User: The target is the TfoX N-terminal domain-containing protein from Actinomycetes.

Target sequence: MTPEQTVIVQRIRTLLADEPELREVSMFGGRSIMVNGKMVVSVRKSGTLLVRVNTDQLEEYLERPEATKALMGSGREMAPGWIEIAADALSEGGPLSFWVGAAMDYNRFVARGKP

Starting binder: HESYEELFFERFEEFVEEFLQFYEKSGGSKKEAFEKYEKIVRKRFKGVDEKALDEFLSALKEMVQ

This is the structural model for those sequences.
């Protein structure tokens, strides 16, 4: 990881410090953070942030200037609700906390729905 | 040193791309396509670290489902 990616990952660890079962794995040439066995966010090789959000709110999230529908390098679509957050929006004072919160809303929603 | 866990997860995007191509050609549901793809991957890595493979396939399913 680059120094910039390392700083972003550390900020995410701090935001999620009180969550149970936090786990990190290397994915997408970067770092993915999982809570309750499900991916919350991923810091990609490009320096962008990958988050999965509730699809009911997807249109509202995609109105934000930093957010675009997440695509693979080939242009293929992933599962519904994956959003890519521009790297330049991840600086201090930017919306990192907002997007981590949105991803945790999804994470908690799917955890509540598990049998 | 390298492990199969590191191999699978460091190349995770390549496997997502491969699955999505497989799904496009399958003509079935995404669930059915993933079940078939999972069998192909398990056969490809037969006799390899089963725990790492299980964790990898679970994460892959989450990304595409």
């Amino acid at each position: 990881m680059t120094p910039e990616q390392t700083v972003i990952v550390q900020r995410i660890r701090t935001l999620l410090a009180d969550e149970p079962e936090l786990r990190e794995v290397s994915m997408f040439g970067g770092r993915s953070i999982m809570v309750n066995g499900k991916m919350v966010v991923s810091v990609r090789k490009s320096g962008t942030l990958l988050v999965r959000v509730n699809t009911d709110q997807l249109e509202e999230y995609l109105e934000r200037p930093e957010a675009t529908k997440a695509l693979m390098g080939s242009g293929r679509e992933m599962a519904p609700g994956w959003i890519e957050i521009a790297a330049d929006a991840l600086s201090e004072g930017g919306p990192l906390s907002f997007w981590v919160g949105a991803a945790m809303d999804y994470n908690r929603f799917v955890a509540r729905g598990k049998p | 040193h390298e492990s199969y866990e590191e191999l699978f997860f460091e190349r995770f995007e390549e496997f997502v791309e491969e699955f999505l191509q497989f799904y496009e050609k399958s003509g079935g549901s995404k669930k059915e396509a993933f079940e078939k793809y999972e069998k192909i991957v398990r056969k490809r890595f037969k006799g390899v670290d089963e725990k790492a493979l299980d964790e990898f396939l679970s994460a892959l399913k989450e990304m595409v489902q």

Reply: All structures and outcomes here are computed predictions, not measurements.

User: Is it true that L20W would leave binding unaffected?

Reply: No, predicted binding rises, and L20W enters the baseline. Both side chains, on the binder's first helix, rest against target R76, but the broad indole probably suits arginine's flat, charged group better. Elsewhere, binder E5, E55 and M63 gain packing, while E17 loses hydrogen bonds to the target backbone.

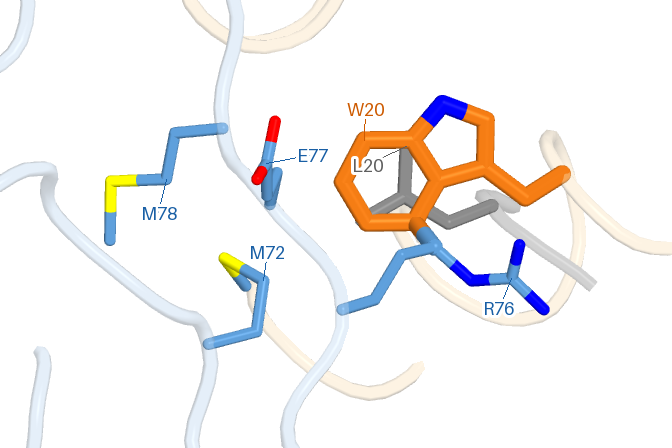
L20W is shown by target M72, R76 and M78, with the old side chain gray, the new one orange and target residues blue. Each close-up shows one of several predicted models, with close polar atoms joined by dashes; some don't hold up in repeat predictions, and the text doesn't count them.

User: Does E5G with V16F make the binder stickier?

Reply: No, it is predicted to be less sticky. Glycine gives up E5's salt bridge to target R23 and its contact with V25. Binder F16 reaches target M78 as well as M72, but the binder shifts. Either replacement could be responsible.

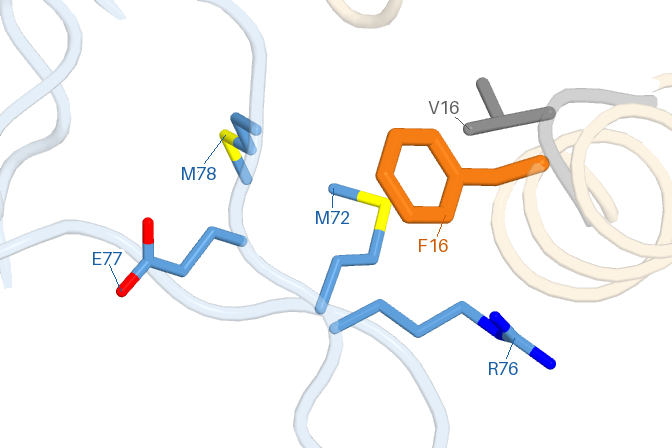
V16F is shown with target M72, R76 and M78.

User: Is the F9D, E17L, A59V variant worse at binding than the baseline?

Reply: Yes, it is modelled as worse. Binder D9 trades contact with target V25 for hydrogen bonds to the F28 and G29 backbone, and V59, on the third helix, newly meets target M27 and M39. However, salt bridges to target R76, R23 and R44 disappear, which may outweigh those gains.

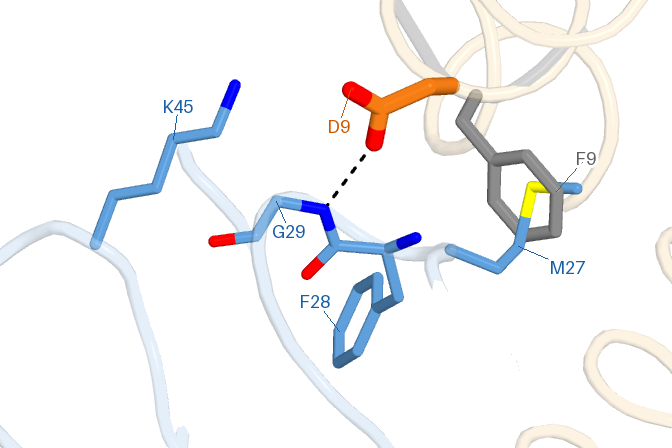
F9D is overlaid on the new pose beside target M27, F28, G29 and K45.

User: Would E13R with Q65N leave binding unaffected?

Reply: No, predicted binding drops sharply, with no reliable placement of the binder. In the baseline, E13 pairs with target R44, lies against F28 and M72, and hydrogen-bonds to the G73 backbone. Arginine might repel R44, though this round cannot exclude an effect of replacing Q65, which only grazes target A79.

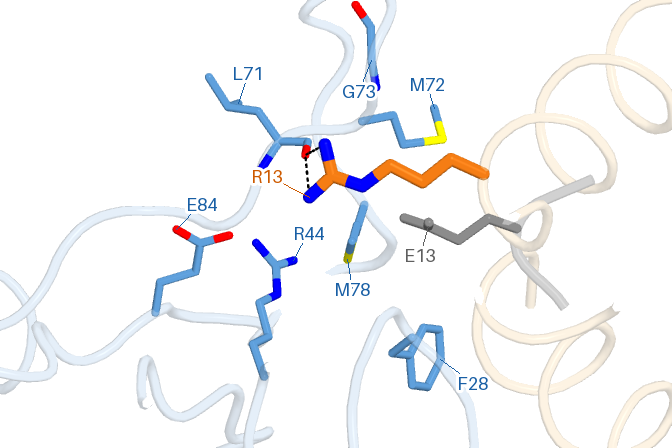
E13R is shown with target F28, R44, M72 and G73.

User: Do E5D, E13I and W20Y make it stickier?

Reply: No, far less sticky in the prediction, and its position becomes uncertain. Isoleucine cannot keep E13's salt bridge to target R44, while the other replacements shrink side chains facing target R23 and R76. Their effects cannot be separated.

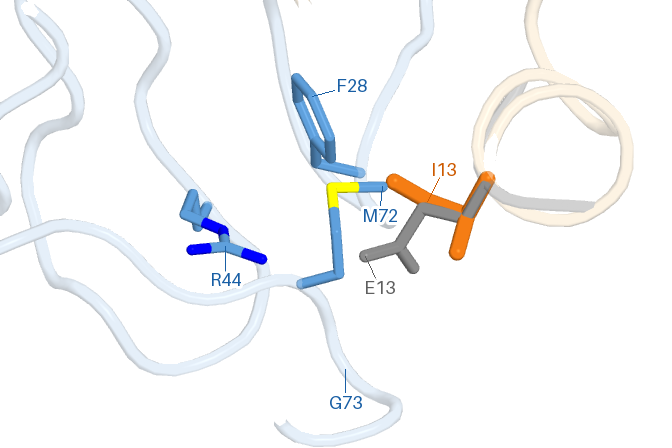
E13I is laid onto the baseline pose beside target F28, R44, M72 and G73.

User: Is the E5K, E13P variant worse than the baseline?

Reply: Yes, computed binding is worse. The binder docks differently: position 5 moves from target R23 and V25 to F28, and position 13 leaves target R44 for M39 and W82. Losing two acids and putting proline in a helix could both disfavor the earlier arrangement.

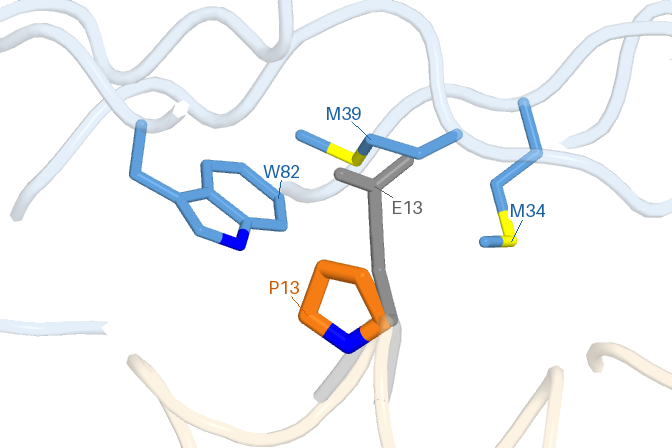
E13P is overlaid on the new pose beside target M34, M39 and W82.

User: Is it true that F9D alone would leave binding unaffected?

Reply: No, binding is expected to drop. Binder F9 lies against target V25 and M27, whereas D9 keeps M27, hydrogen-bonds to the G29 and G30 backbone and pairs with K45. The cost may lie elsewhere: binder E5 loses target R23 and V25, and binder K51 approaches the similarly charged R23.

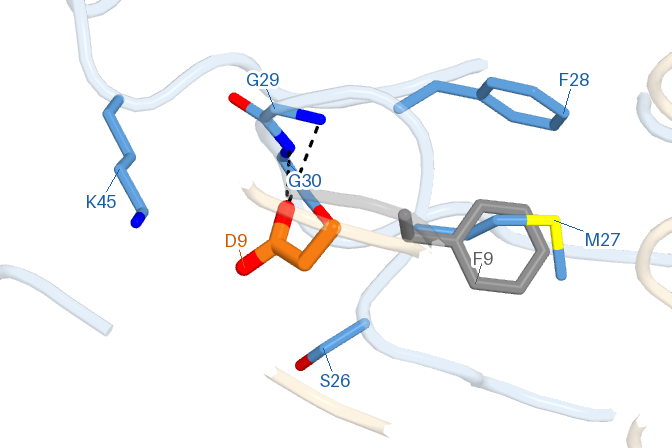
F9D is overlaid on the new pose beside target M27, G29, G30 and K45.

User: Does E13I with S58D make the binder stickier?

Reply: No, it is predicted to be much less sticky, with no dependable pose. Binder S58 only brushes target K38, so losing E13's polar contacts is the likelier cause, although E13I is not isolated here.

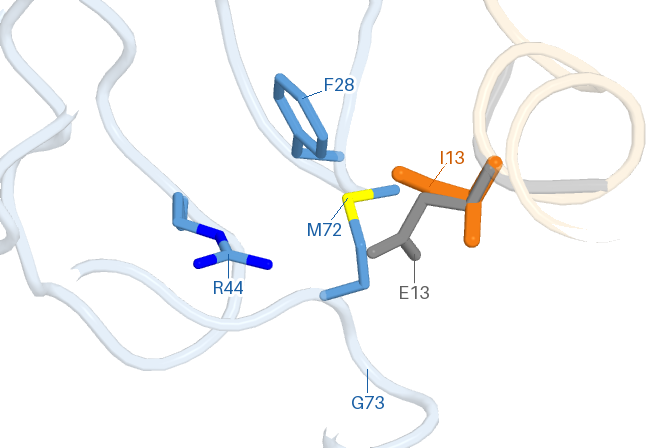
E13I is laid onto the baseline pose near target F28, R44, M72 and G73.

User: Is E13P alone worse than the baseline?

Reply: Yes, predicted binding is worse, and the docking is unresolved. Proline removes the charge that pairs with target R44 and may also distort the first helix.

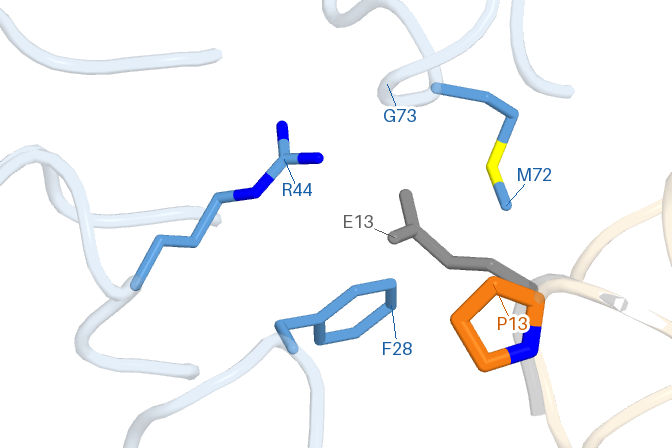
E13P is laid onto the baseline pose near target F28, R44, M72 and G73.

User: Would F9Y with E55R leave binding unaffected?

Reply: No, modelled binding drops. Tyrosine keeps F9's contacts and adds target M34. On the third helix, E55R loses M34 and turns a salt bridge with target R23 into a meeting of positive charges, plausibly the costlier change.

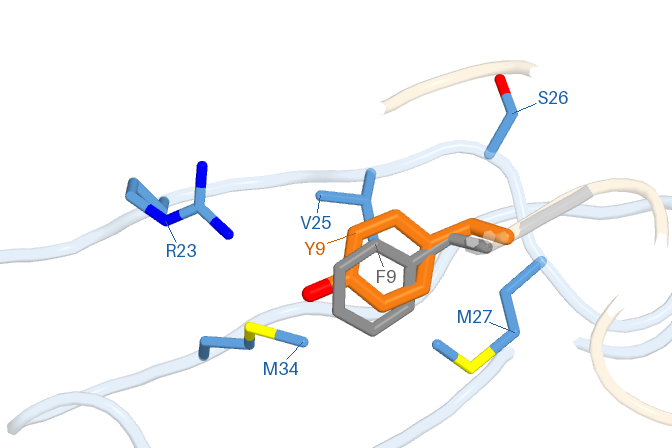
F9Y is shown with target V25, M27 and M34.

User: Does E17R make it stickier?

Reply: No, less sticky by prediction, and the binder cannot be placed with confidence. Binder E17 forms a salt bridge with target R76, so arginine probably substitutes repulsion for attraction.

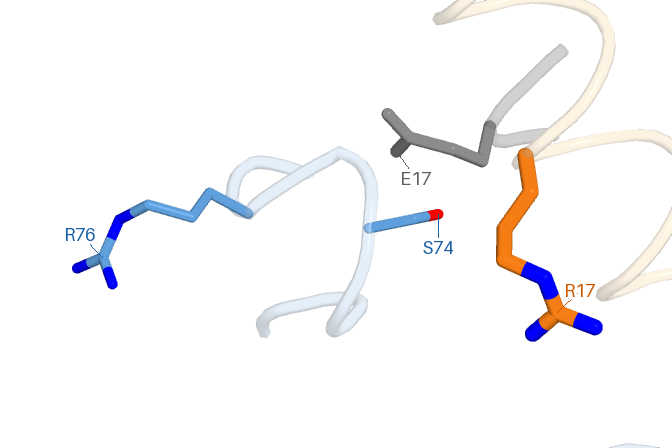
E17R is shown with target S74 and R76.

User: Is the E13Y variant worse than the baseline?

Reply: Yes, it is computed to bind worse, with no trustworthy pose. A ring might seem suited to target F28 and M72, but the result suggests that glutamate's bonds to target R44 and G73 matter more.

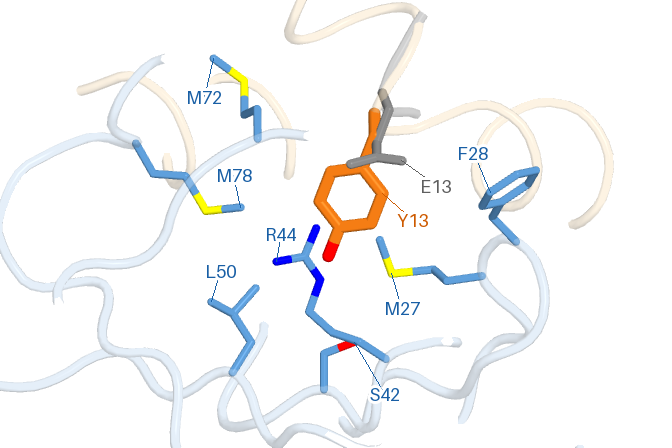
E13Y is shown with target F28, R44 and M72.

User: Is it true that F9D, E62D and V64I together would leave binding unaffected?

Reply: No, predicted binding rises, and all three join the baseline. Binder D9 again leaves target V25 for G29, G30 and K45. The pose shifts, and binder F8 gains a backbone hydrogen bond with target F28. On the third helix, D62 gives up E62's links to target K38 and R52 but settles against W82, while I64, like valine, makes only glancing contact. Since F9D alone fares worse, the gain appears to need one or both companions.

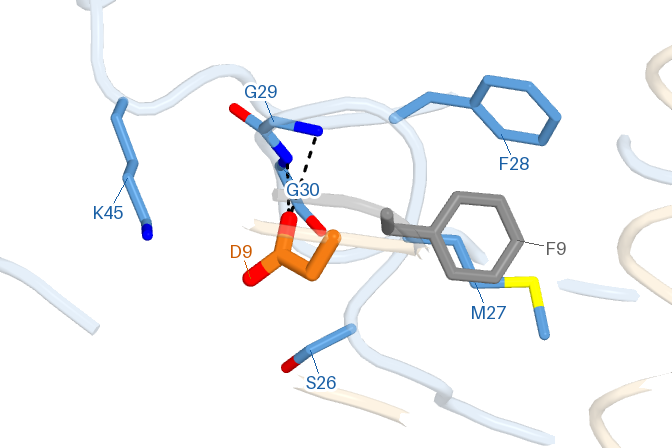
F9D is overlaid on the new pose near target F28, G29, G30 and K45.

User: Does E2L make the binder stickier?

Reply: No, it is predicted to be about equally sticky, so the baseline keeps E2. Neither side chain at this loop position makes lasting contact with the target.

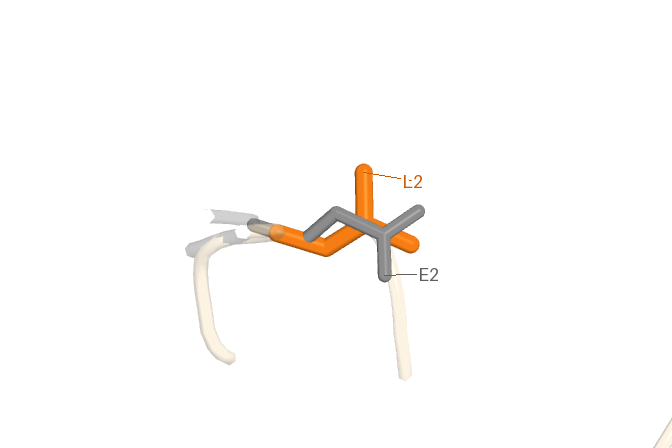
E2L is shown with no target residue near enough to draw.

User: Is the E17L variant worse than the baseline?

Reply: Yes, modelled binding is far worse. Binder E17 now hydrogen-bonds to target S74, whereas leucine merely rests against G73 and S74. The backbone bond between binder F8 and target F28 also goes. This target loop seems to prefer an acidic partner.

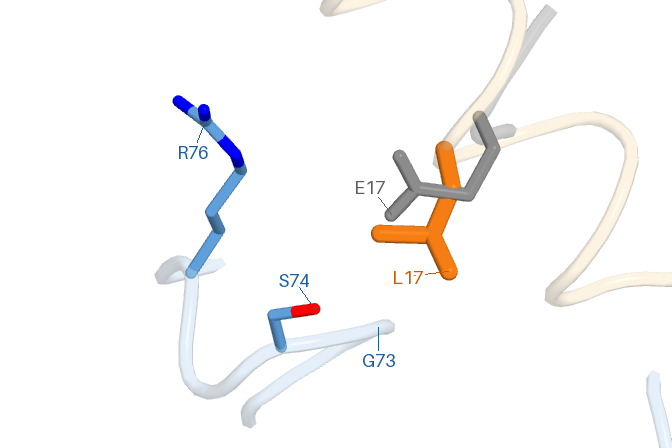
E17L is shown with target G73, S74 and R76.

User: Would K51R with I64S leave binding unaffected?

Reply: No, predicted binding rises, and both replacements are kept. Binder R51, like lysine, lies against target R23 despite their shared charge, and S64 loses isoleucine's faint contact with target M72 and A79. Binder E24 also loses its salt bridge to target R76. These contacts do not explain the gain.

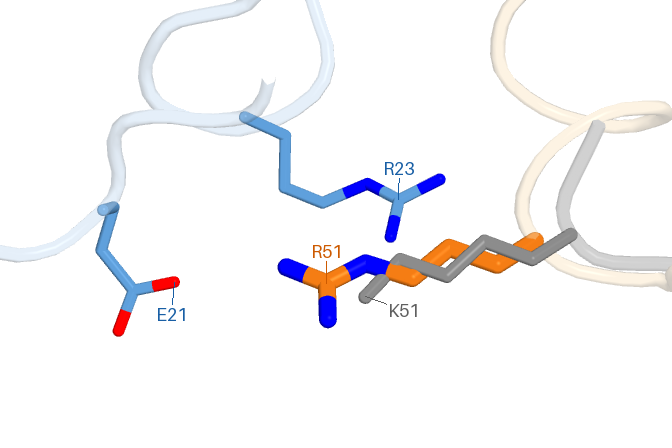
K51R is shown with target E21 and R23.

User: Which design comes out best overall?

Reply: The one carrying F9D, L20W, K51R, E62D and V64S relative to the start. Its predicted binding is far better than the starting binder's, and its interface is confidently modelled.

Final binder: HESYEELFDERFEEFVEEFWQFYEKSGGSKKEAFEKYEKIVRKRFKGVDERALDEFLSALKDMSQ

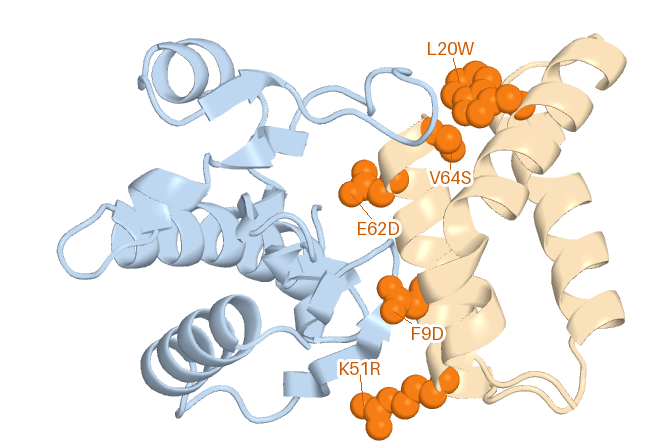
The final complex shows the target in pale blue and the binder in pale orange, with side chains that differ from the start as orange spheres.

User: What does this target want from a binder?

Reply: The predictions favor a hydrophobic center bordered by acids. Binder F12, V16, F56, A59, L60 and M63 cover the target patch of M27, F28, M39, M72, M78 and W82, though most of these binder positions go unvaried. A large aromatic, W20, suits target R76.

Around that center, they favor binder E17 facing target R76, E55 facing target R23, and D62, which in the final design meets target R52 and W82. Binder D9 engages target K45 and the G29–G30 backbone, but is favored only alongside the replacements at 62 and 64. Glutamate is also preferred at 13: every variant replacing it fares worse, although its final contact is with target G73 rather than R44.

The predictions argue against positive or hydrophobic side chains at binder positions 13 and 17, proline at 13, and probably charge reversal at 55.